# Reading a nanobody interface, mutation by mutation

The target is a bacterial anaerobic ribonucleoside-triphosphate reductase-activating protein. Its site combines strands, a helix and neighbouring loops, with both hydrophobic and charged side chains.

Target sequence: MDTQIRIAGIIKESIVDGPGIRMVVFAQGCKHNCPGCHNPQTHSFEGGTLVPIDHILEIARKNPLLDGITLSGGEPFEQAEALAVLAREAKKLHLDVMTYTGYTYEYLVAKASDHKGWKDLLDESDILVDGRFELDKRNLLLKFRGSENQRIIDLKKTRESGKVVEVSWK

Starting nanobody: QVQLVESGGGLVQSGDSLRLSCTASGRLSDFFNTGWYRQAPGKRRELVADISNVGIIYYADSVKGRFTISRDNTKDTVYLQMNSLKPEDTAVYYCNAFDITSIEDYWGKGTQVTVSS

Backbone model:
């Protein structure tokens, strides 16, 4: 598979970037320009490293403890076609997929027909954390999100019900 | 073959600081990630701190606010500043460099850090 993604980093094993044990992939490139952004080095579309999807999958295969992959970084939906391929292949490895975005779910759905890969990346994702990081709404006690405006969306239940269903932690 | 050599470990008391250094025999900037892992007796090796080639930094929750990773590419050296040390920080600390092209990890031999109460 020759599909490539421009990435800013990989954390091979994290317990703080989603439920369970995660491999985190940080996409390079972001237009949101949020004040107080945690990773401003991911904003450039010319930075980072161009990496084949197969290399990322091989890193994941080397750790049988992984429960899932988290797509984060800059803005994953700026590389949605390639990340949808990564997400699809990760699910074949029995890894769930959690995707961060500065867009809202409603915006992504409304504009999906105008952007190749948006629908596919949504369809291959199990959990979506949507919304821009907002410094004035920062809350350090929140699990897996930085500010109170962001939502953690169960995409399977949302697709089934036709309404946004937020994740209920057990 | 790249070699990583750690230094700066030792025996200290709770509340003390240590600075670990790891020098690469090649260009450290050529690696996708560089960082520090640790392994305490009877435990798995765990990631402590990591820095990507573009400067994305990760810290384990147990060390956030106390440890600082930094890199000096002119010296091909990665540092771990360890402040407010606790007995639970006792471990062998390993330098790691990751080459995304070959999908290979390179490891130092480790340096012992022992924190007495």
């Amino acid at each position: 598979m020759d599909t490539q993604i421009r990435i800013a980093g990989i954390i091979k094993e994290s317990i703080v970037d989603g439920p369970g044990i995660r491999m985190v992939v940080f996409a390079q490139g972001c237009k949101h320009n949020c004040p107080g952004c945690h990773n401003p080095q991911t904003h450039s579309f010319e930075g980072g490293t161009l990496v084949p999807i197969d290399h990322i999958l091989e890193i994941a295969r080397k750790n049988p403890l992984l429960d899932g992959i988290t797509l984060s970084g800059g803005e994953p939906f700026e590389q949605a076609e390639a990340l949808a391929v990564l997400a699809r292949e990760a699910k074949k490895l029995h890894l769930d997929v959690m995707t961060y975005t500065g867009y809202t779910y409603e915006y992504l759905v409304a504009k999906a027909s105008d952007h190749k890969g948006w629908k596919d990346l949504l369809d291959e994702s199990d959990i979506l954390v949507d919304g821009r990081f907002e410094l004035d709404k920062r809350n350090l006690l929140l699990k897996f999100r930085g500010s109170e405006n962001q939502r953690i969306i169960d995409l399977k239940k949302t697709r089934e019900s036709g309404k946004v269903v937020e994740v209920s932690w057990k | 073959q790249v070699q990583l050599v750690e230094s700066g470990g030792g025996l200290v008391q709770s509340g003390d600081s240590l600075r670990l250094s790891c020098t690469a025999s090649g260009r450290l900037s050529d690696f996708f990630n560089t960082g520090w892992y640790r392994q305490a007796p009877g435990k798995r090796r765990e990631l402590v701190a990591d820095i990507s080639n573009v400067g994305i930094i990760y810290y384990a929750d147990s060390v956030k606010g106390r440890f600082t990773i930094s890199r000096d590419n002119t010296k091909d050296t990665v540092y771990l500043q360890m402040n407010s040390l606790k007995p639970e920080d006792t471990a062998v600390y390993y330098c790691n460099a990751f080459d995304i092209t070959s999908i290979e990890d390179y490891w130092g031999k480790g340096t012992q850090v022992t924190v007495s109460s």

Numbering runs sequentially along each chain. All structures and effects here are model predictions, plausible but unverified. Each variant mutates the nanobody and is compared with the working design, the best so far.

## CDR2 and CDR3

Binder I56 packs against target A8, F26, Q41 and T42, and binder Y58 against target I11. How does I56->H + Y58->I affect recognition?

Result: Predicted recognition suffers. No reliable pose emerges; either mutation could disturb CDR2's hydrophobic fit.

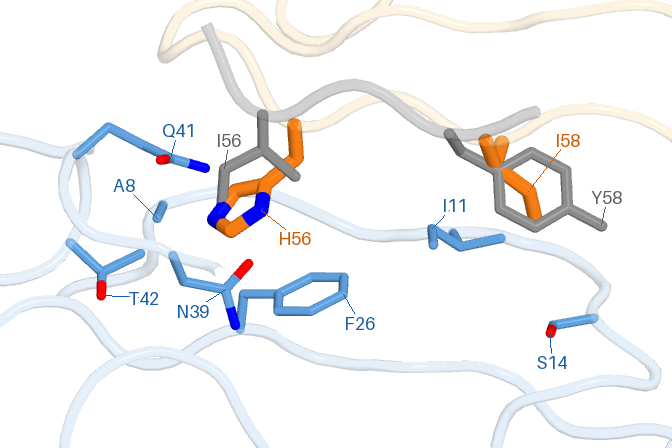
I56->H + Y58->I near target A8, I11 and F26, with old side chains gray, new ones orange and target residues blue. Each close-up shows one of several predicted models, with close polar atoms joined by dashes; a bond that most other predictions lack is treated as absent in the text.

Binder G55 and I103 make backbone hydrogen bonds to target Q41 and K62 respectively; I103 also lies against target H55 and E58. Is G55->T + I103->K predicted to bind less well than the working design?

Result: Yes, much weaker binding is predicted. The model finds no convincing placement, and the two effects cannot be separated.

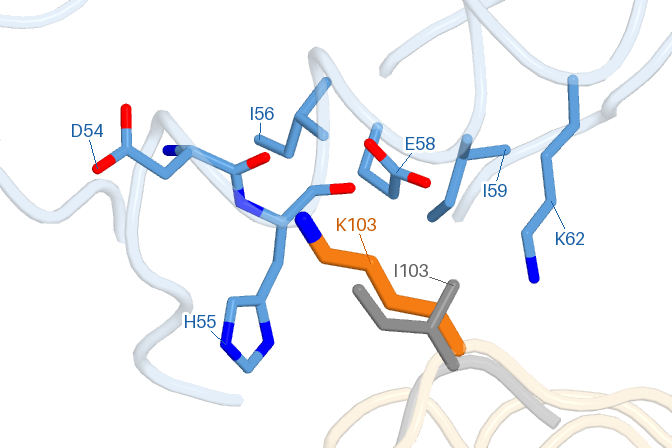
I103->K, overlaid on the earlier pose, near target H55, E58 and K62.

In CDR3, I100 touches target V51 and I59, and its backbone hydrogen-bonds to target H55. True or false: I100->V would cost some predicted binding?

Result: False; predicted binding is retained. Valine loses only I59, suggesting that contact is dispensable here. The working design keeps isoleucine.

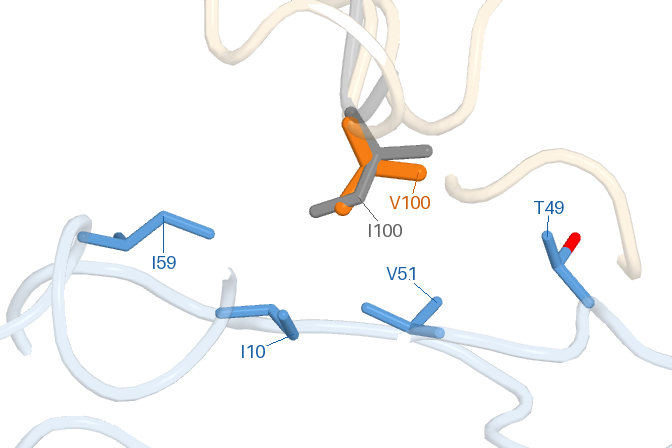
I100->V near target V51 and I59.

In CDR2, D50 only grazes target I10. After D50->F, is modelled binding more or less avid?

Result: Apparently neither; modelled binding looks unchanged. The ring reaches target I11 without evident benefit, so the working design stands.

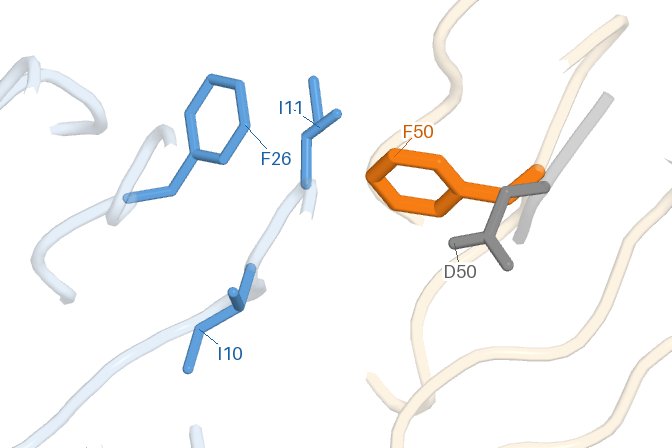
D50->F near target I10 and I11.

## The hydrophobic patch and the helix

CDR1's F32 covers target I7, G9, I10 and T49, while binder I100 meets target V51, H55 and I59. What does F32->L + I100->V do to recognition?

Result: Predicted recognition improves, and this becomes the working design. Leucine gives up T49, valine gives up I59, and binder D50 now packs on target I11. Since I100->V alone was neutral, leucine may fit the strand better, though it is never tried alone.

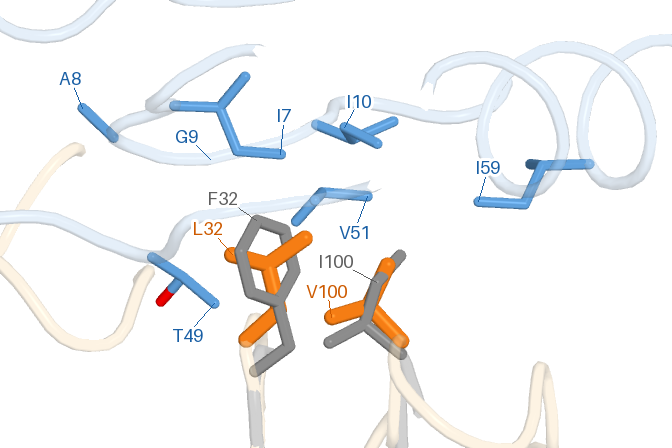
F32->L + I100->V near target I7, I10, V51 and I59.

CDR3's F98 rests against target K12 and I59. Is F98->H expected to bind less well?

Result: Yes, far weaker binding is expected. Histidine keeps I59 but loses K12, which instead hydrogen-bonds to binder N96. A polar ring probably covers lysine's hydrocarbon stem less well.

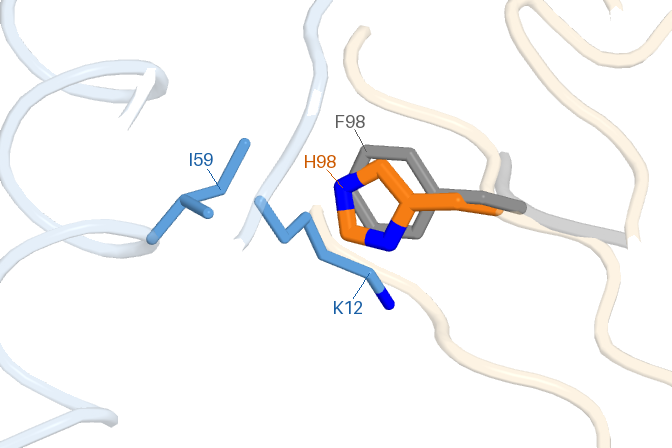
F98->H near target K12 and I59.

Binder I103 lies along the target helix at H55 and E58, its backbone bonded to K62. True or false: I103->P would cost some predicted binding?

Result: True; the predicted loss is large. The packing survives and binder Y58 gains target S14, but the K62 bond disappears, perhaps because proline constrains the backbone.

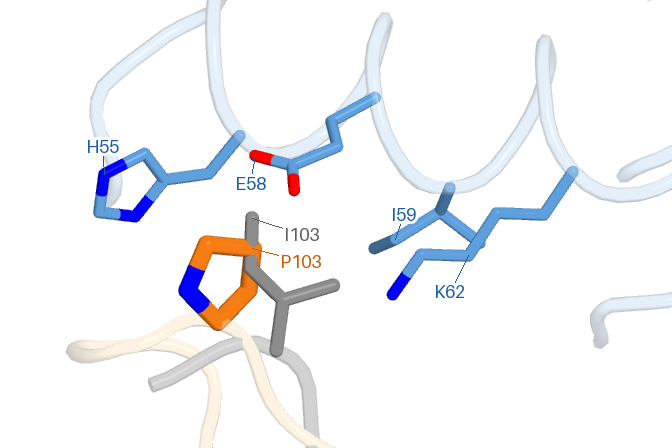
I103->P near target H55, E58 and K62.

## The polar contacts and their neighbours

Binder D50 packs on target I11, and binder N53 hydrogen-bonds to target T49. Is D50->E + N53->D predicted to bind more or less avidly?

Result: Far less avidly, the model suggests, with no dependable pose. A longer acid beside hydrophobic residues or the loss of asparagine's hydrogen-bond donor could be responsible.

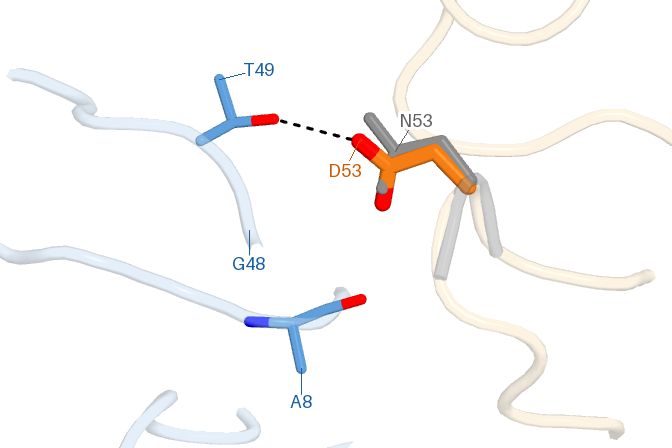
N53->D near target A8, G48 and T49.

Binder L32 covers target I7, G9 and I10, and CDR3's D105 forms a salt bridge with target K12. How does L32->N + D105->Y affect recognition?

Result: Predicted recognition suffers badly. Placement is uncertain, plausibly because a hydrophobic contact and a charge pair are surrendered together.

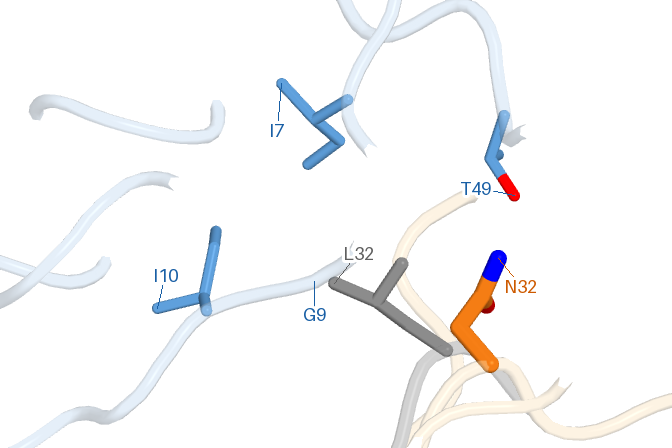
L32->N, overlaid on the earlier pose, near target I7, G9 and I10.

Binder I56 now touches target N39 as well as A8, F26, Q41 and T42; binder Y58 still meets target I11. Would I56->S + Y58->R be expected to bind less well?

Result: Yes, much weaker binding is predicted. No trustworthy pose appears; small serine and charged arginine may both be poor substitutes for hydrophobic bulk.

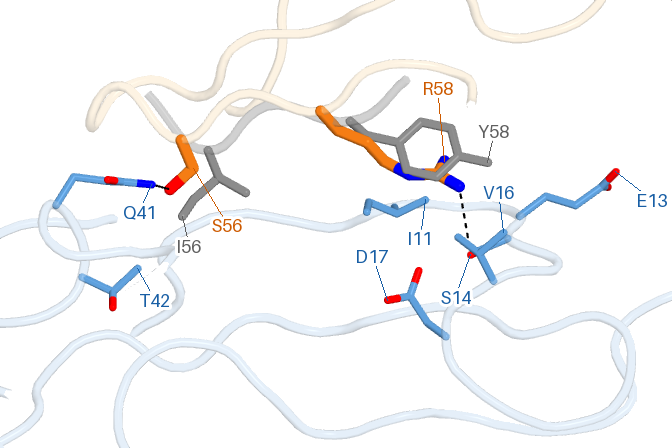
I56->S + Y58->R near target I11, D17, Q41 and T42.

Binder I103 contacts target H55, E58 and K62, while binder D105 pairs with target K12. True or false: I103->R + D105->R would cost some predicted binding?

Result: True; much of the predicted binding is lost. The model cannot settle on a pose, and repulsion between binder R105 and target K12 is one possible cause.

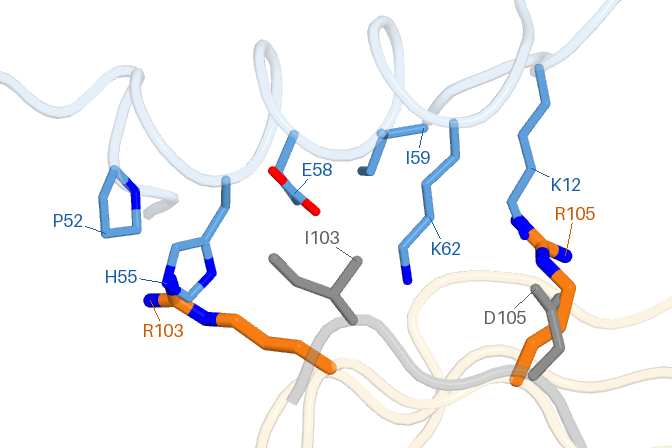
I103->R + D105->R, overlaid on the earlier pose, near target K12, E58 and K62.

## The CDR2 turn and flanking contacts

Binder G55 hydrogen-bonds to target Q41 through its backbone. After G55->Q, is modelled binding more or less avid?

Result: Less avid, by prediction. The bond persists, so contacts do not explain this; the turn may prefer backbone angles that glycine adopts most easily.

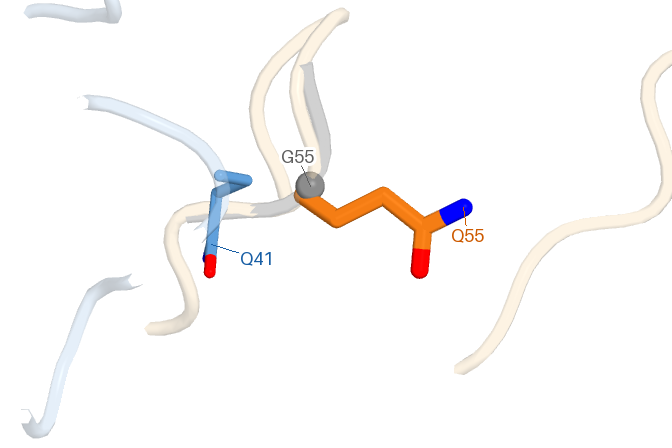
G55->Q beside target Q41.

Binder D50 touches target I11, and binder I103 meets target H55, E58 and K62. What does D50->P + I103->P do to recognition?

Result: Computed recognition falls sharply, leaving no credible pose. I103->P was already damaging alone, so the second proline's effect is unknown.

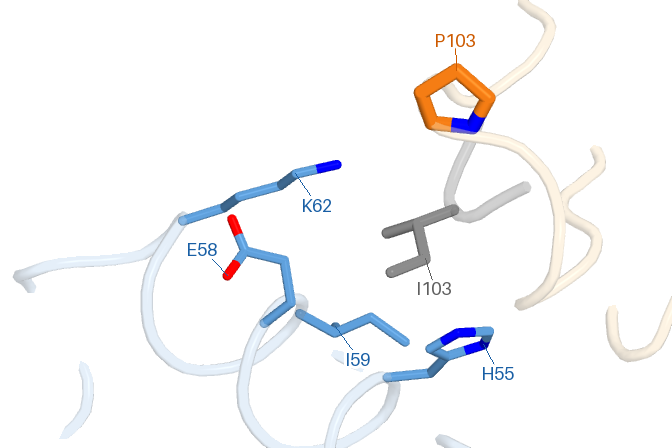
I103->P near target H55, E58, I59 and K62.

Binder I56 sits among target A8, F26, N39, Q41 and T42, with binder Y58 against target I11. Is I56->E + Y58->V expected to bind less well?

Result: Yes, far weaker binding is expected. Glutamate hydrogen-bonds to Q41 but loses A8 and T42, valine keeps I11, and binder F98 loses target K12. The new bond seemingly cannot replace the lost packing.

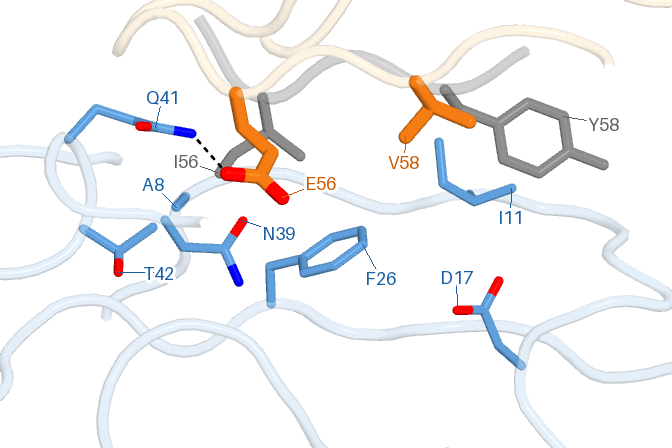
I56->E + Y58->V near target I11, F26, N39 and Q41.

Binder Y58 packs on target I11, and binder I103 contacts target H55, E58 and K62. True or false: Y58->F + I103->R would cost some predicted binding?

Result: True; the predicted loss is large. Yet both keep their contacts, phenylalanine adds target V16, and arginine forms a salt bridge with target E58. The contacts leave this outcome unexplained.

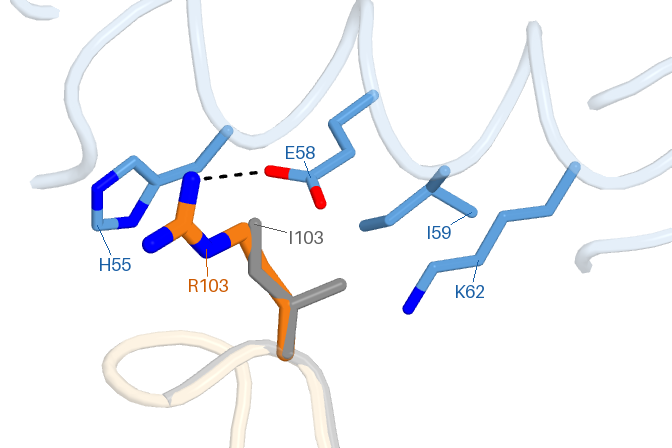
I103->R near target H55, E58 and K62.

Binder L32 covers target I7, G9 and I10, and binder G55 bonds to target Q41. Is L32->N + G55->P predicted to bind more or less avidly?

Result: Far less avidly, the model suggests. Asparagine merely brushes the strand, and proline touches Q41 without the hydrogen bond. Binder V54 gains packing on Q41 while binder I56 loses it. Both mutations may contribute.

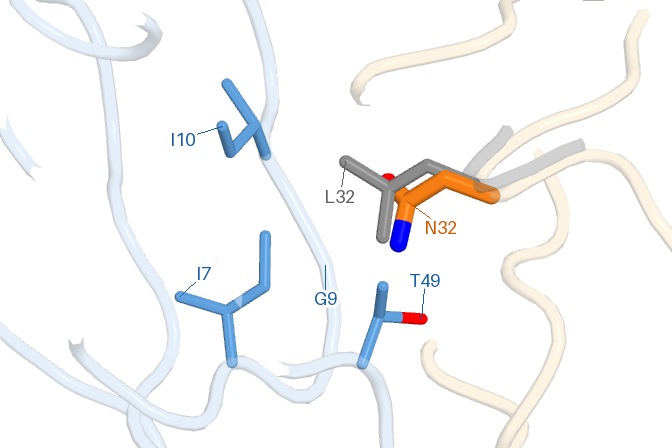
L32->N near target I7, G9, I10 and T49.

Binder G55 offers target Q41 a backbone hydrogen bond. How does G55->I affect recognition?

Result: Predicted recognition suffers, although the bond remains. As with glutamine, a side chain may strain the turn.

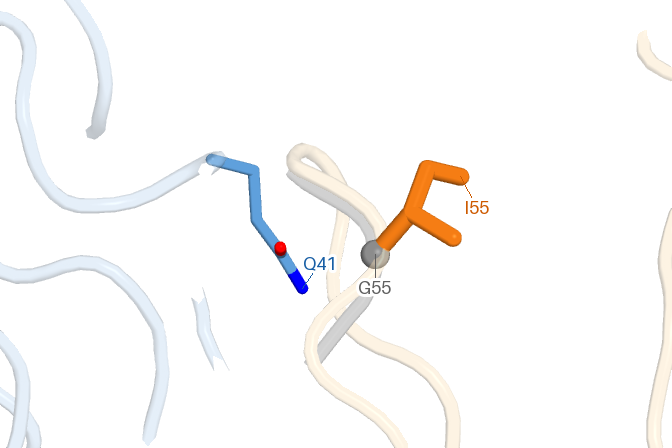
G55->I beside target Q41.

Binder D50 packs against target I11. Would D50->F be expected to bind less well than the current working design?

Result: No; better binding is predicted, and this becomes the working design. Phenylalanine covers both target I10 and I11, a natural hydrophobic match. On the starting design it packed only on I11 and was neutral, so its benefit may depend on the mutations carried since.

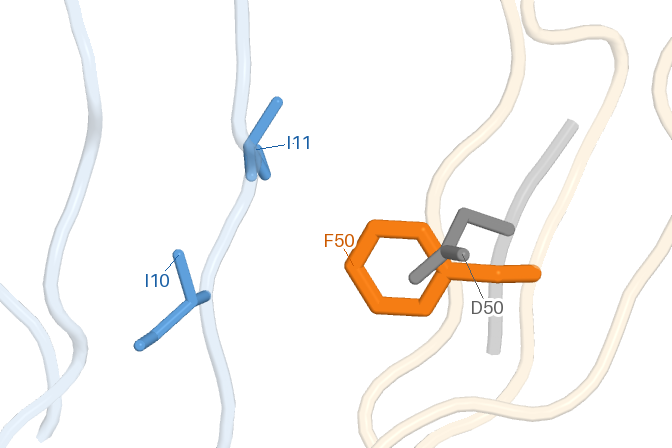
D50->F against target I10 and I11.

## What the target asks of a binder

The best design carries F32->L + D50->F + I100->V. It is predicted to bind far better than the starting nanobody, with moderate confidence in its interface.

Final sequence: QVQLVESGGGLVQSGDSLRLSCTASGRLSDFLNTGWYRQAPGKRRELVAFISNVGIIYYADSVKGRFTISRDNTKDTVYLQMNSLKPEDTAVYYCNAFDVTSIEDYWGKGTQVTVSS

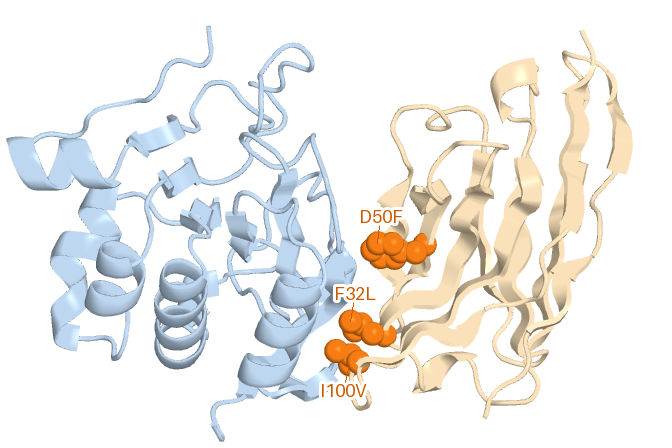
The final complex, target pale blue and binder pale orange, with side chains that differ from the start as orange spheres.

The predictions favor hydrophobic cover for the target strand from I7 to I11, supplied by binder L32, F50, I56 and Y58, with support for I56 and Y58 coming only from paired mutations. They also favor phenylalanine at binder 98 against target K12 and I59, isoleucine at 103 along the helix, and glycine at 55. Valine or isoleucine serves at binder 100.

Polar contacts frame this core in the modelled complex. Binder N33 and S52 hydrogen-bond to the target backbone at I10 and A8, binder N53 to target T49, and the backbones of binder V100 and T101 to target H55. Salt bridges join binder D105 to target K12 and framework R44 to target E13.

The predictions discourage any side chain at binder 55, proline at 103 and histidine at 98. Variants placing polar or charged residues at 32, 56 or 103, or replacing N53 or D105, also fare poorly, though always alongside another mutation. An added hydrogen bond or salt bridge does not by itself promise better predicted binding.